The site considered here, on an archaeal HTH cro/C1-type domain-containing protein, poses a problem of mixed chemistry. Its largely helical surface carries acidic, basic, neutral polar and hydrophobic side chains. A binder, in this case a nanobody, must cover nonpolar surface while compensating any polar groups it takes away from water.

Target sequence: MISKKESYDYVAAKFIPIVRSKAAMVLFSEYGLTQQSISKMLGVSQAEVSKYLSGKGTKDEGIKISDRDIEAFAQSIVIKDEYNAQKIVCGICPKGASKSCHIMIK

Starting nanobody: EVQLAESGGGLVEPGGSLRLSCAASGRTFQILLLGWGRQAPGKQRELVATILAAGTTYYVDSVKGRFTISRDNAKNTVYLQMNSLKPEDTAVYYCNAIVLDSDLDTEDSWGQGTQVTVSS

The two are predicted to dock like this:
Amino acid sequence: MISKKESYDYVAAKFIPIVRSKAAMVLFSEYGLTQQSISKMLGVSQAEVSKYLSGKGTKDEGIKISDRDIEAFAQSIVIKDEYNAQKIVCGICPKGASKSCHIMIK
Amino acid sequence: EVQLAESGGGLVEPGGSLRLSCAASGRTFQILLLGWGRQAPGKQRELVATILAAGTTYYVDSVKGRFTISRDNAKNTVYLQMNSLKPEDTAVYYCNAIVLDSDLDTEDSWGQGTQVTVSS
């Protein structure tokens, strides 16, 4: 049983960083974007992007996110479809935290 | 801004094949994605195939196994090979490009379209 506050803290501290890390890897490897461009697109620092790409980012703590969902999310970021980007994040958000996943990614 | 010119559309029998071409020209900074969309009469445009800068491809389920997207970087051209065509593939097909400009902003560009008609 998860309170609204605990659900928000989990989403902000664990889930969203994992999504960002996986998206950064797709943007780098599949789109050929620089770390500067990825930083601007994801709204995170270049230092964070560097950590994501070096494998020193967020550990995968049992959170299962399909490659297809991450690829769709990355594409939505590239085409500036904020609604679809948020929809994808909310759709893969862990059970009991879905309302807390209205955190804007960018 | 990128200019996109499609060609290769036409009338074909069910089960037939067509190859669409799209030449990209003009000022381009970095092409992130090239693709093909289509719009049937009375319907919204849908993206059917994309190819990313690294060569990864994506297809909507309705065309998987029948359509193949490819690109020739030397000619700045993207192709859509359409096999086993069905009447429901009848649409105007549009070339699409997503480019990154010098301000690190993306721009979405579409061509003028080429008609594909599949009928017996």

All structures and binding outcomes below come from computation, not measurement. Residues are numbered sequentially along each chain, rather than by an antibody convention.

## Variant 1: D105A

D105A removes a negative charge from the binder's CDR3 loop. The starting design cannot be placed reliably on the target, so Asp105 has no assignable partner. If the binder is given D105A, it is predicted to bind worse. The variant's placement is also uncertain, leaving no contacts to explain the loss.

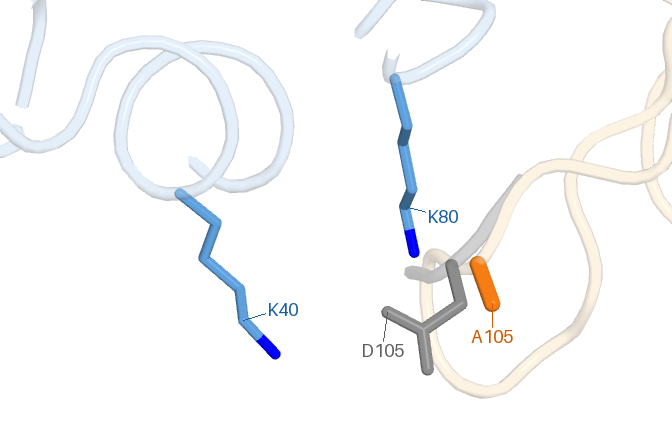
D105A with target Lys40 and Lys80; close-ups show the old side chain in gray, the new one in orange and target residues in blue. Here and below, any dashes link polar atoms that lie close in one sampled model; the description keeps to bonds found in a majority of the models.

## Variant 2: T50H, L52W, A54K, D105Q

Three CDR2 side chains grow larger and CDR3 loses a charge, all at positions without known partners. As long as these mutations are included, the binder is expected to underperform the starting design. No dependable binding mode emerges, so the cause stays open.

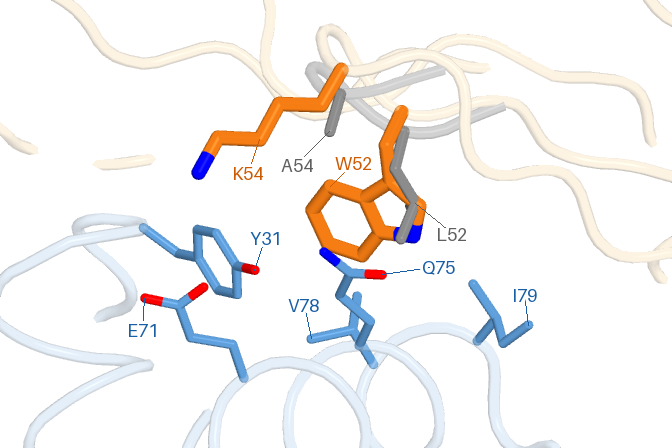
L52W and A54K with target Tyr31, Glu71, Gln75, Val78 and Ile79, the old binder superimposed on the new pose.

## Variant 3: A54S

A54S adds a hydroxyl to a CDR2 residue whose contacts are undefined. Its predicted effect on binding is roughly neutral. The complex remains uncertain, and the starting design is retained.

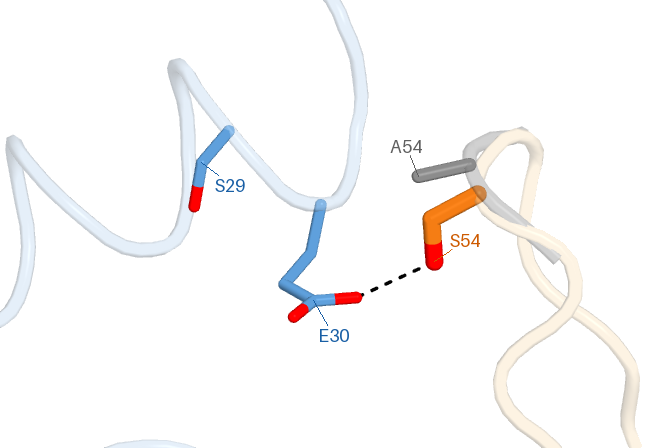
A54S with target Ser29 and Glu30.

## Variant 4: L32D, L52H, D103E, D105R

Two binder leucines become polar, one CDR3 acid lengthens and another turns basic, again with no established contacts. According to the prediction, this variant binds worse than the starting design. It offers no reliable interface from which to infer why.

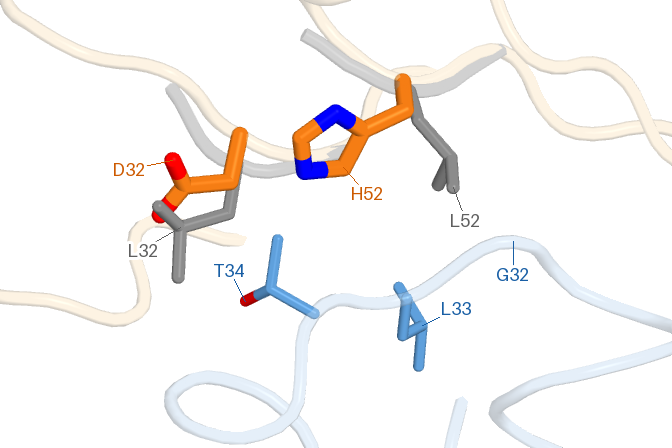
L52H and L32D with target Gly32, Leu33 and Thr34, the old binder superimposed on the new pose.

## Variant 5: T56K

Thr56 in CDR2, with no assignable partner, becomes a long, positively charged lysine. Given T56K, the binder is predicted to bind better. A credible complex now appears, in which Lys56 lies against target Glu30 and forms a salt bridge with target Glu71. Pairing with this acidic patch probably anchors the loop. This becomes the best design so far.

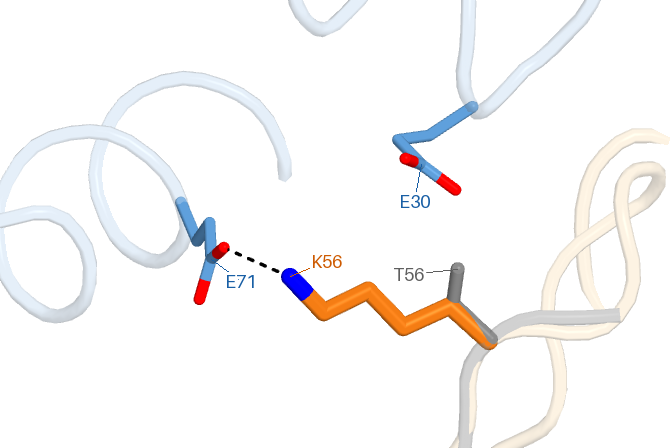
T56K with target Glu30 and Glu71.

## Variant 6: T50I, L52F, A53K, D103E

Before mutation, binder Thr50 grazes target Gln75, Leu52 rests on target Glu30 and Tyr31, Ala53 meets that same tyrosine, and Asp103 hydrogen-bonds through its backbone to target Lys40. With these four mutations, the binder is expected to fall far short of the best design so far. Its placement becomes unreliable. Crowding around target Tyr31 is plausible, although no single mutation can be blamed.

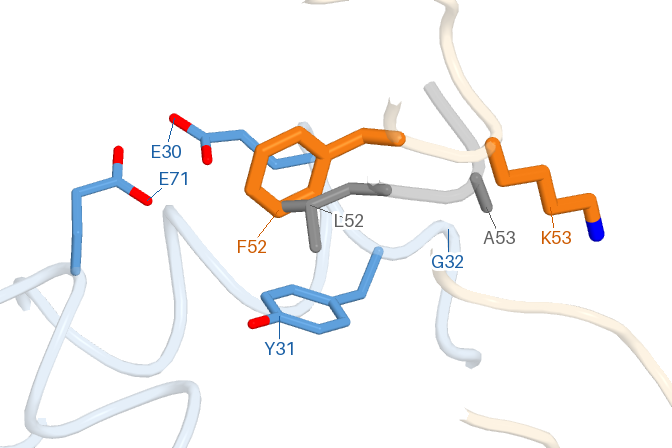
L52F and A53K with target Glu30, Tyr31, Gly32 and Glu71.

## Variant 7: L33I

Binder Leu33, in CDR1, lies against target Gln75. When L33I is evaluated for binding, the prediction is favorable. Ile33 contacts target Tyr31 and Val78 instead, suggesting that branching nearer the backbone fits this hydrophobic surface better in the present design. The mutation is carried forward with T56K.

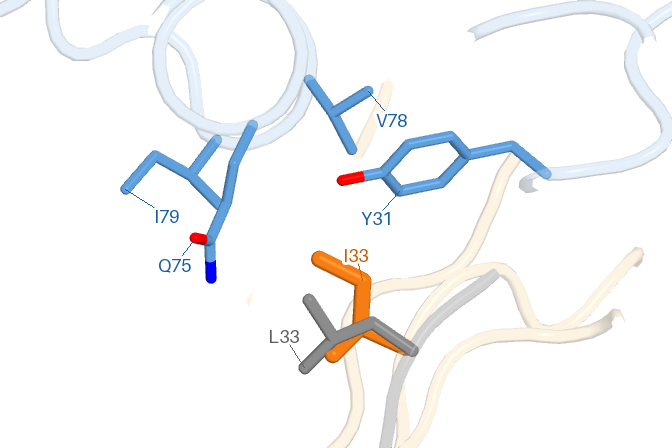
L33I with target Tyr31, Gln75, Val78 and Ile79.

## Variant 8: L52N

L52N puts an amide where binder Leu52 covers target Glu30 and Tyr31. According to the prediction, the variant binds worse than the best design so far. Asn52 keeps only the tyrosine contact. Elsewhere, binder Gln30 gains a hydrogen bond to the target Tyr31 backbone, Ile33 reaches target Gln75, and Lys56 forms a salt bridge with target Glu30. The lost leucine packing may outweigh these gains.

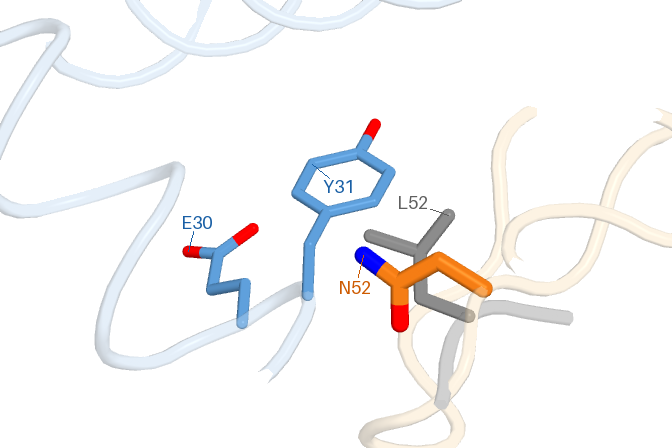
L52N with target Glu30 and Tyr31.

## Variant 9: L52N, Y58Q, D103N, D105E

Binder Leu52 again starts against target Glu30 and Tyr31, while Tyr58 hydrogen-bonds to target Glu71. In CDR3, the Asp103 backbone and the Asp105 charge engage target Lys40. If given all four mutations, the binder is predicted to bind better, and all are kept.

Asn52 now hydrogen-bonds to target Glu30 while retaining Tyr31. Gln58 bonds to the target Glu71 backbone and lies against Ala72 and Gln75. Glu105 forms salt bridges with target Lys40 and Lys80, though Asn103 only brushes the former. Binder Gln30 and Thr50 gain hydrogen bonds and Ile33 gains packing, whereas Ala53 and Thr106 lose packing. Since L52N alone was unfavorable, the gain appears to depend on its companions, perhaps through this wider polar network.

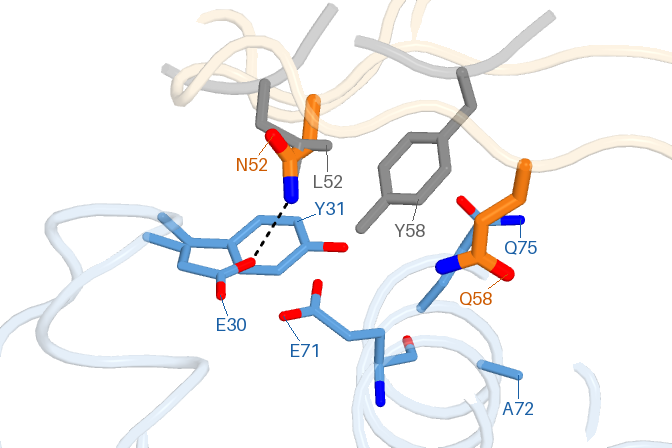
L52N and Y58Q with target Glu30, Tyr31, Glu71, Ala72 and Gln75.

## Variant 10: L32G, T50V, N52D, T106Y

Binder Leu32 sits against target Leu33 and Val78. Thr50 and Asn52 hydrogen-bond to target Gln75 and Glu30 respectively, and Thr106 skims target Met41, Val78 and Lys80. As long as it carries these mutations, the binder is expected to trail the best design so far by a wide margin. No reliable complex remains. Possible causes include lost leucine packing, the missing hydroxyl at binder position 50 and an acid facing target Glu30.

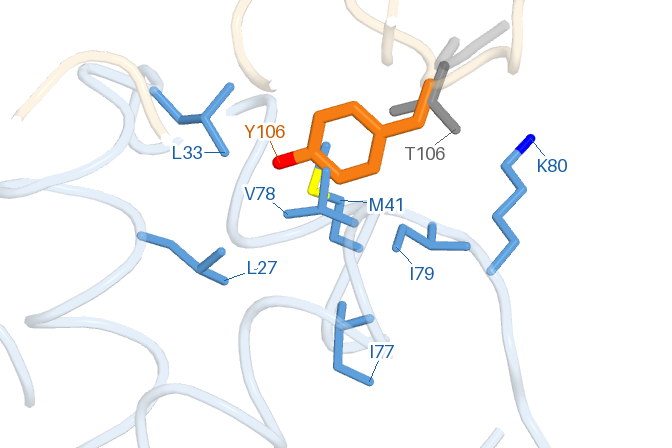
T106Y with target residues including Met41, Ile77, Val78 and Lys80, the variant superimposed on the earlier design's pose.

## Variant 11: I98V

I98V removes one carbon from a CDR3 side chain resting on target Ile79. The computed effect on binding is about neutral. Val98 only grazes target Val78 and Ile79, but binder Thr106 settles against that valine, possibly compensating. The mutation is not adopted.

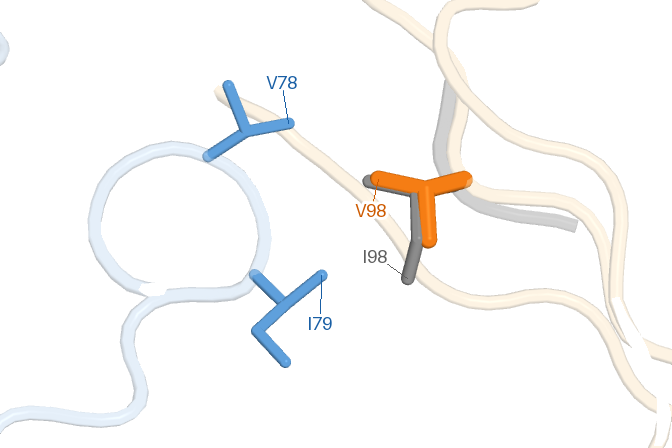
I98V with target Val78 and Ile79.

## Variant 12: L32Y, T50S, A53T, A54V

Binder Leu32 contacts target Leu33 and Val78, and Thr50 bonds to target Gln75. Ala53 brushes target Glu30, which binder Ala54 holds through packing and a backbone-to-backbone hydrogen bond. According to the prediction, this variant binds far worse than the best design so far. Its position is uncertain; the larger ring or the branched CDR2 residues may disturb a close fit.

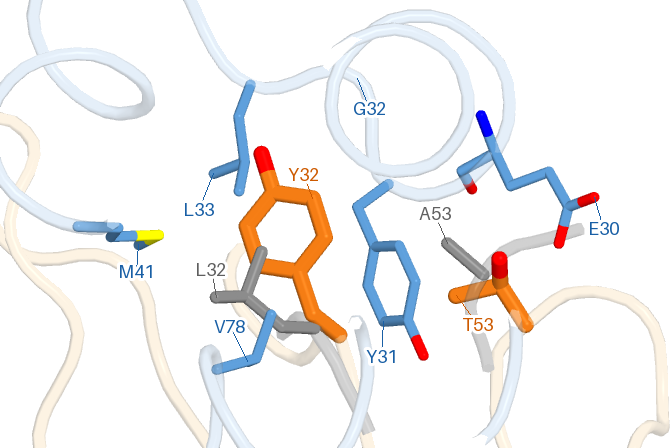
L32Y and A53T with target Glu30, Tyr31, Gly32, Leu33, Met41 and Val78.

## Variant 13: I33T, N52L, A53E, I98K

Binder Ile33 touches target Tyr31, Gln75, Val78 and Ile79, the last shared with binder Ile98. Asn52 bonds to target Glu30, which binder Ala53 skims. Given these mutations, the binder is predicted to bind far worse. It can no longer be placed with confidence. Polar groups on a hydrophobic patch and a new acid near target Glu30 are both plausible liabilities.

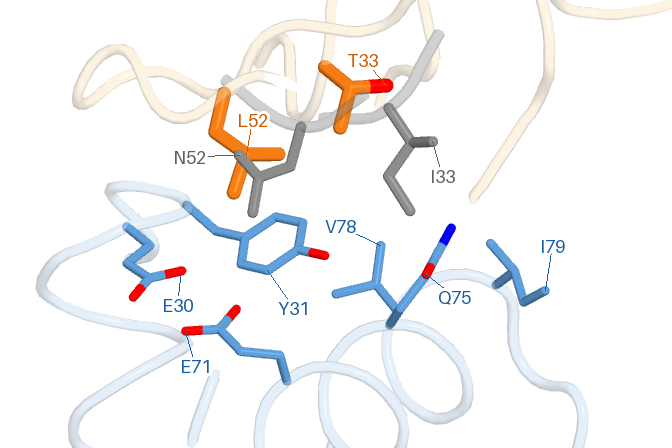
I33T and N52L with target Glu30, Tyr31, Glu71, Gln75, Val78 and Ile79.

## Variant 14: N52L, A54R, K56T, Q58R

These CDR2 positions face the acidic patch: binder Asn52 and Ala54 bond to target Glu30, Gln58 to the target Glu71 backbone, and Lys56 pairs with both acids. With these mutations included, the binder is expected to lag far behind the best design so far.

Leu52 rests on target Tyr31, Arg54 preserves the backbone bond, Thr56 hydrogen-bonds to target Glu30, and Arg58 forms a salt bridge with target Glu71. Despite some new packing elsewhere, the lysine's bridges are gone, and binder Ile33 and Thr50 lose hold of target Gln75. The placement of positive charge seems to matter more than its amount.

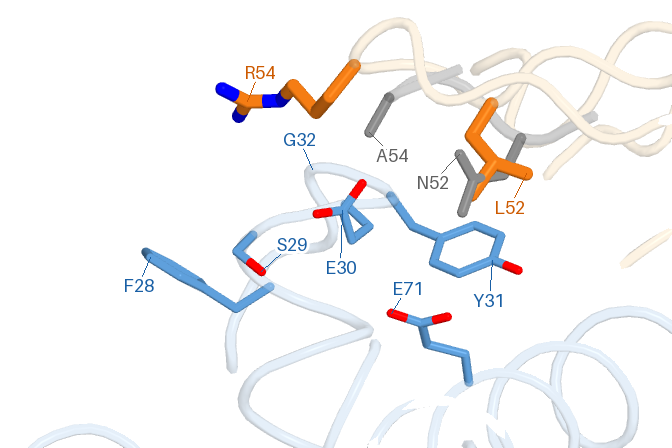
A54R and N52L with target residues including Glu30, Tyr31 and Glu71.

## Variant 15: L32F, T50S, I98D, L104I

Binder Leu32 meets target Leu33 and Val78, while binder Thr50, Ile98 and Leu104 meet target Gln75, Ile79 and Gln36 respectively. The predicted effect of the combination on binding is strongly unfavorable. No trustworthy interface survives, perhaps because the phenyl ring is too large or the aspartate is poorly suited to target Ile79.

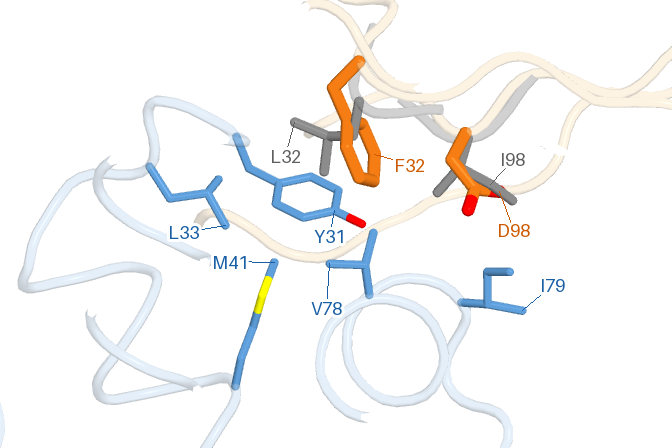
L32F and I98D with target Tyr31, Leu33, Met41, Val78 and Ile79, the variant superimposed on the earlier design's pose.

## Variant 16: I33L, I98V, T106Q, D108T

Binder Ile33 contacts target Tyr31, Gln75, Val78 and Ile79, and Ile98 also meets target Ile79. In CDR3, Thr106 skims target Met41, Val78 and Lys80, while Asp108 has no steady partner. According to the prediction, this variant binds better than the best design so far, which it replaces.

Gln106 lies against target Met41 and Lys80 and hydrogen-bonds to the target backbone at Ile77 and Val78. Binder Leu33 retains only target Gln75, Val98 makes slight contact, and Thr108 still lacks a partner. Binder Ala53 and Gln58 gain packing against target Tyr31 and Glu71 respectively. Glutamine's longer reach is an attractive explanation, but its contribution is not isolated.

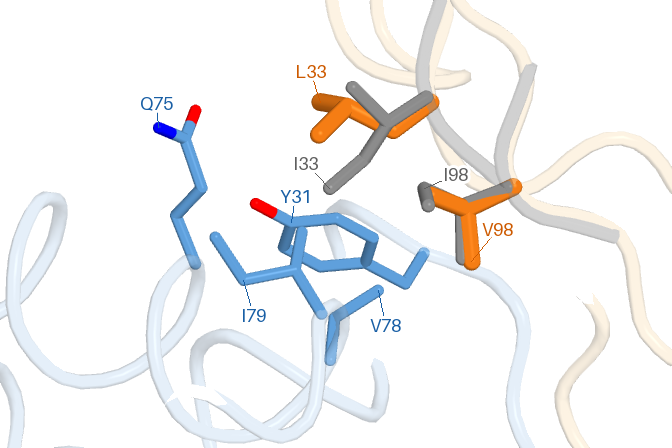
I33L and I98V with target Tyr31, Gln75, Val78 and Ile79.

## Variant 17: Q30L, L32F, N52F, L104G

Binder Gln30 hydrogen-bonds to the target backbone at Tyr31 and Gly32. Leu32 meets target Leu33 and Val78, Asn52 engages target Glu30 and Tyr31, and Leu104 brushes target Lys40. If given these mutations, the binder is predicted to bind far worse. The complex becomes uncertain, possibly because hydrogen-bonding amides disappear as aromatic bulk is added.

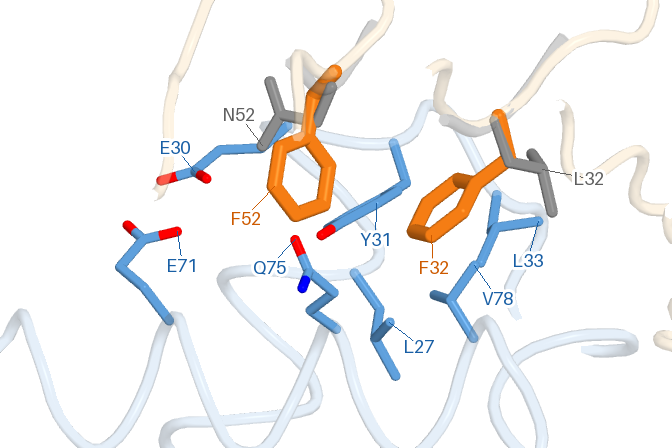
L32F and N52F with target residues including Glu30, Tyr31, Leu33 and Val78, the variant superimposed on the earlier design's pose.

## Variant 18: N52Y

N52Y replaces the binder amide that bonds to target Glu30 and rests on Tyr31. As long as it is included, the binder is expected to greatly underperform the best design so far. Tyr52 still touches target Tyr31 but loses the hydrogen bond. Binder Leu33 and Thr50 lose packing against target Gln75, and Gln58 loses its bond to the target Glu71 backbone. The ring probably displaces neighboring parts of the interface.

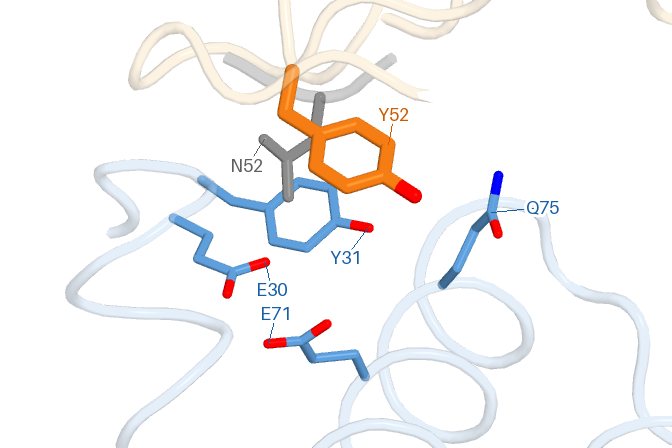
N52Y with target Glu30, Tyr31, Glu71 and Gln75.

## The final design

Variant 16 is the best overall, with a confidently modelled interface and predicted binding far better than at the start. It carries L52N, T56K, Y58Q, I98V, D103N, D105E, T106Q and D108T; binder position 33 has returned to leucine.

Final sequence: EVQLAESGGGLVEPGGSLRLSCAASGRTFQILLLGWGRQAPGKQRELVATINAAGKTQYVDSVKGRFTISRDNAKNTVYLQMNSLKPEDTAVYYCNAVVLDSNLEQETSWGQGTQVTVSS

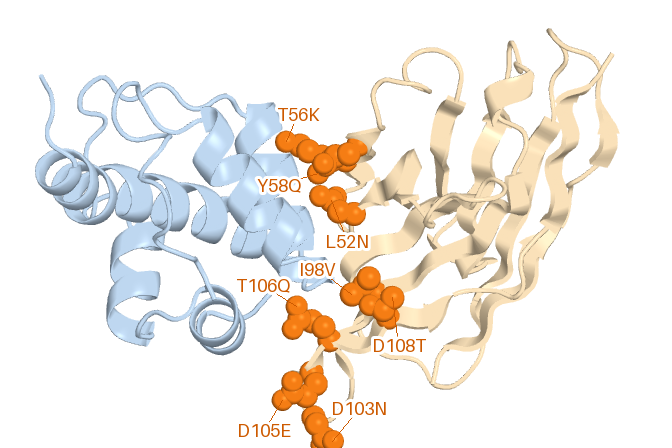
The final complex, with the target in pale blue, the binder in pale orange and side chains that differ from the start as orange spheres.

The predictions favor a binder that matches each patch of this target separately. The clearest preference is for lysine at binder position 56, facing target Glu30 and Glu71. Around it, they favor neutral hydrogen-bonding residues in combination: Thr50 for target Gln75, Asn52 for target Glu30 and Gln58 for the target Glu71 backbone, with binder Ala53 and Ala54 fitting close to the surface. Asn52 is favored only as part of a set.

In CDR1, the favored arrangement has Gln30 bonding to the target backbone and aliphatic residues at 32 and 33 covering target Leu33, Val78 and Gln75. In CDR3, it has an acid at 105 for target Lys40 and a long amide at 106 for the target backbone at Ile77 and Val78. Either isoleucine or valine serves at binder position 98.

The predictions argue directly against tyrosine at binder position 52. On the weaker evidence of combined mutations, they also disfavor other aromatics there, aromatics or glycine at 32, larger residues at 53, charges at 98, and giving up Thr50 or Lys56.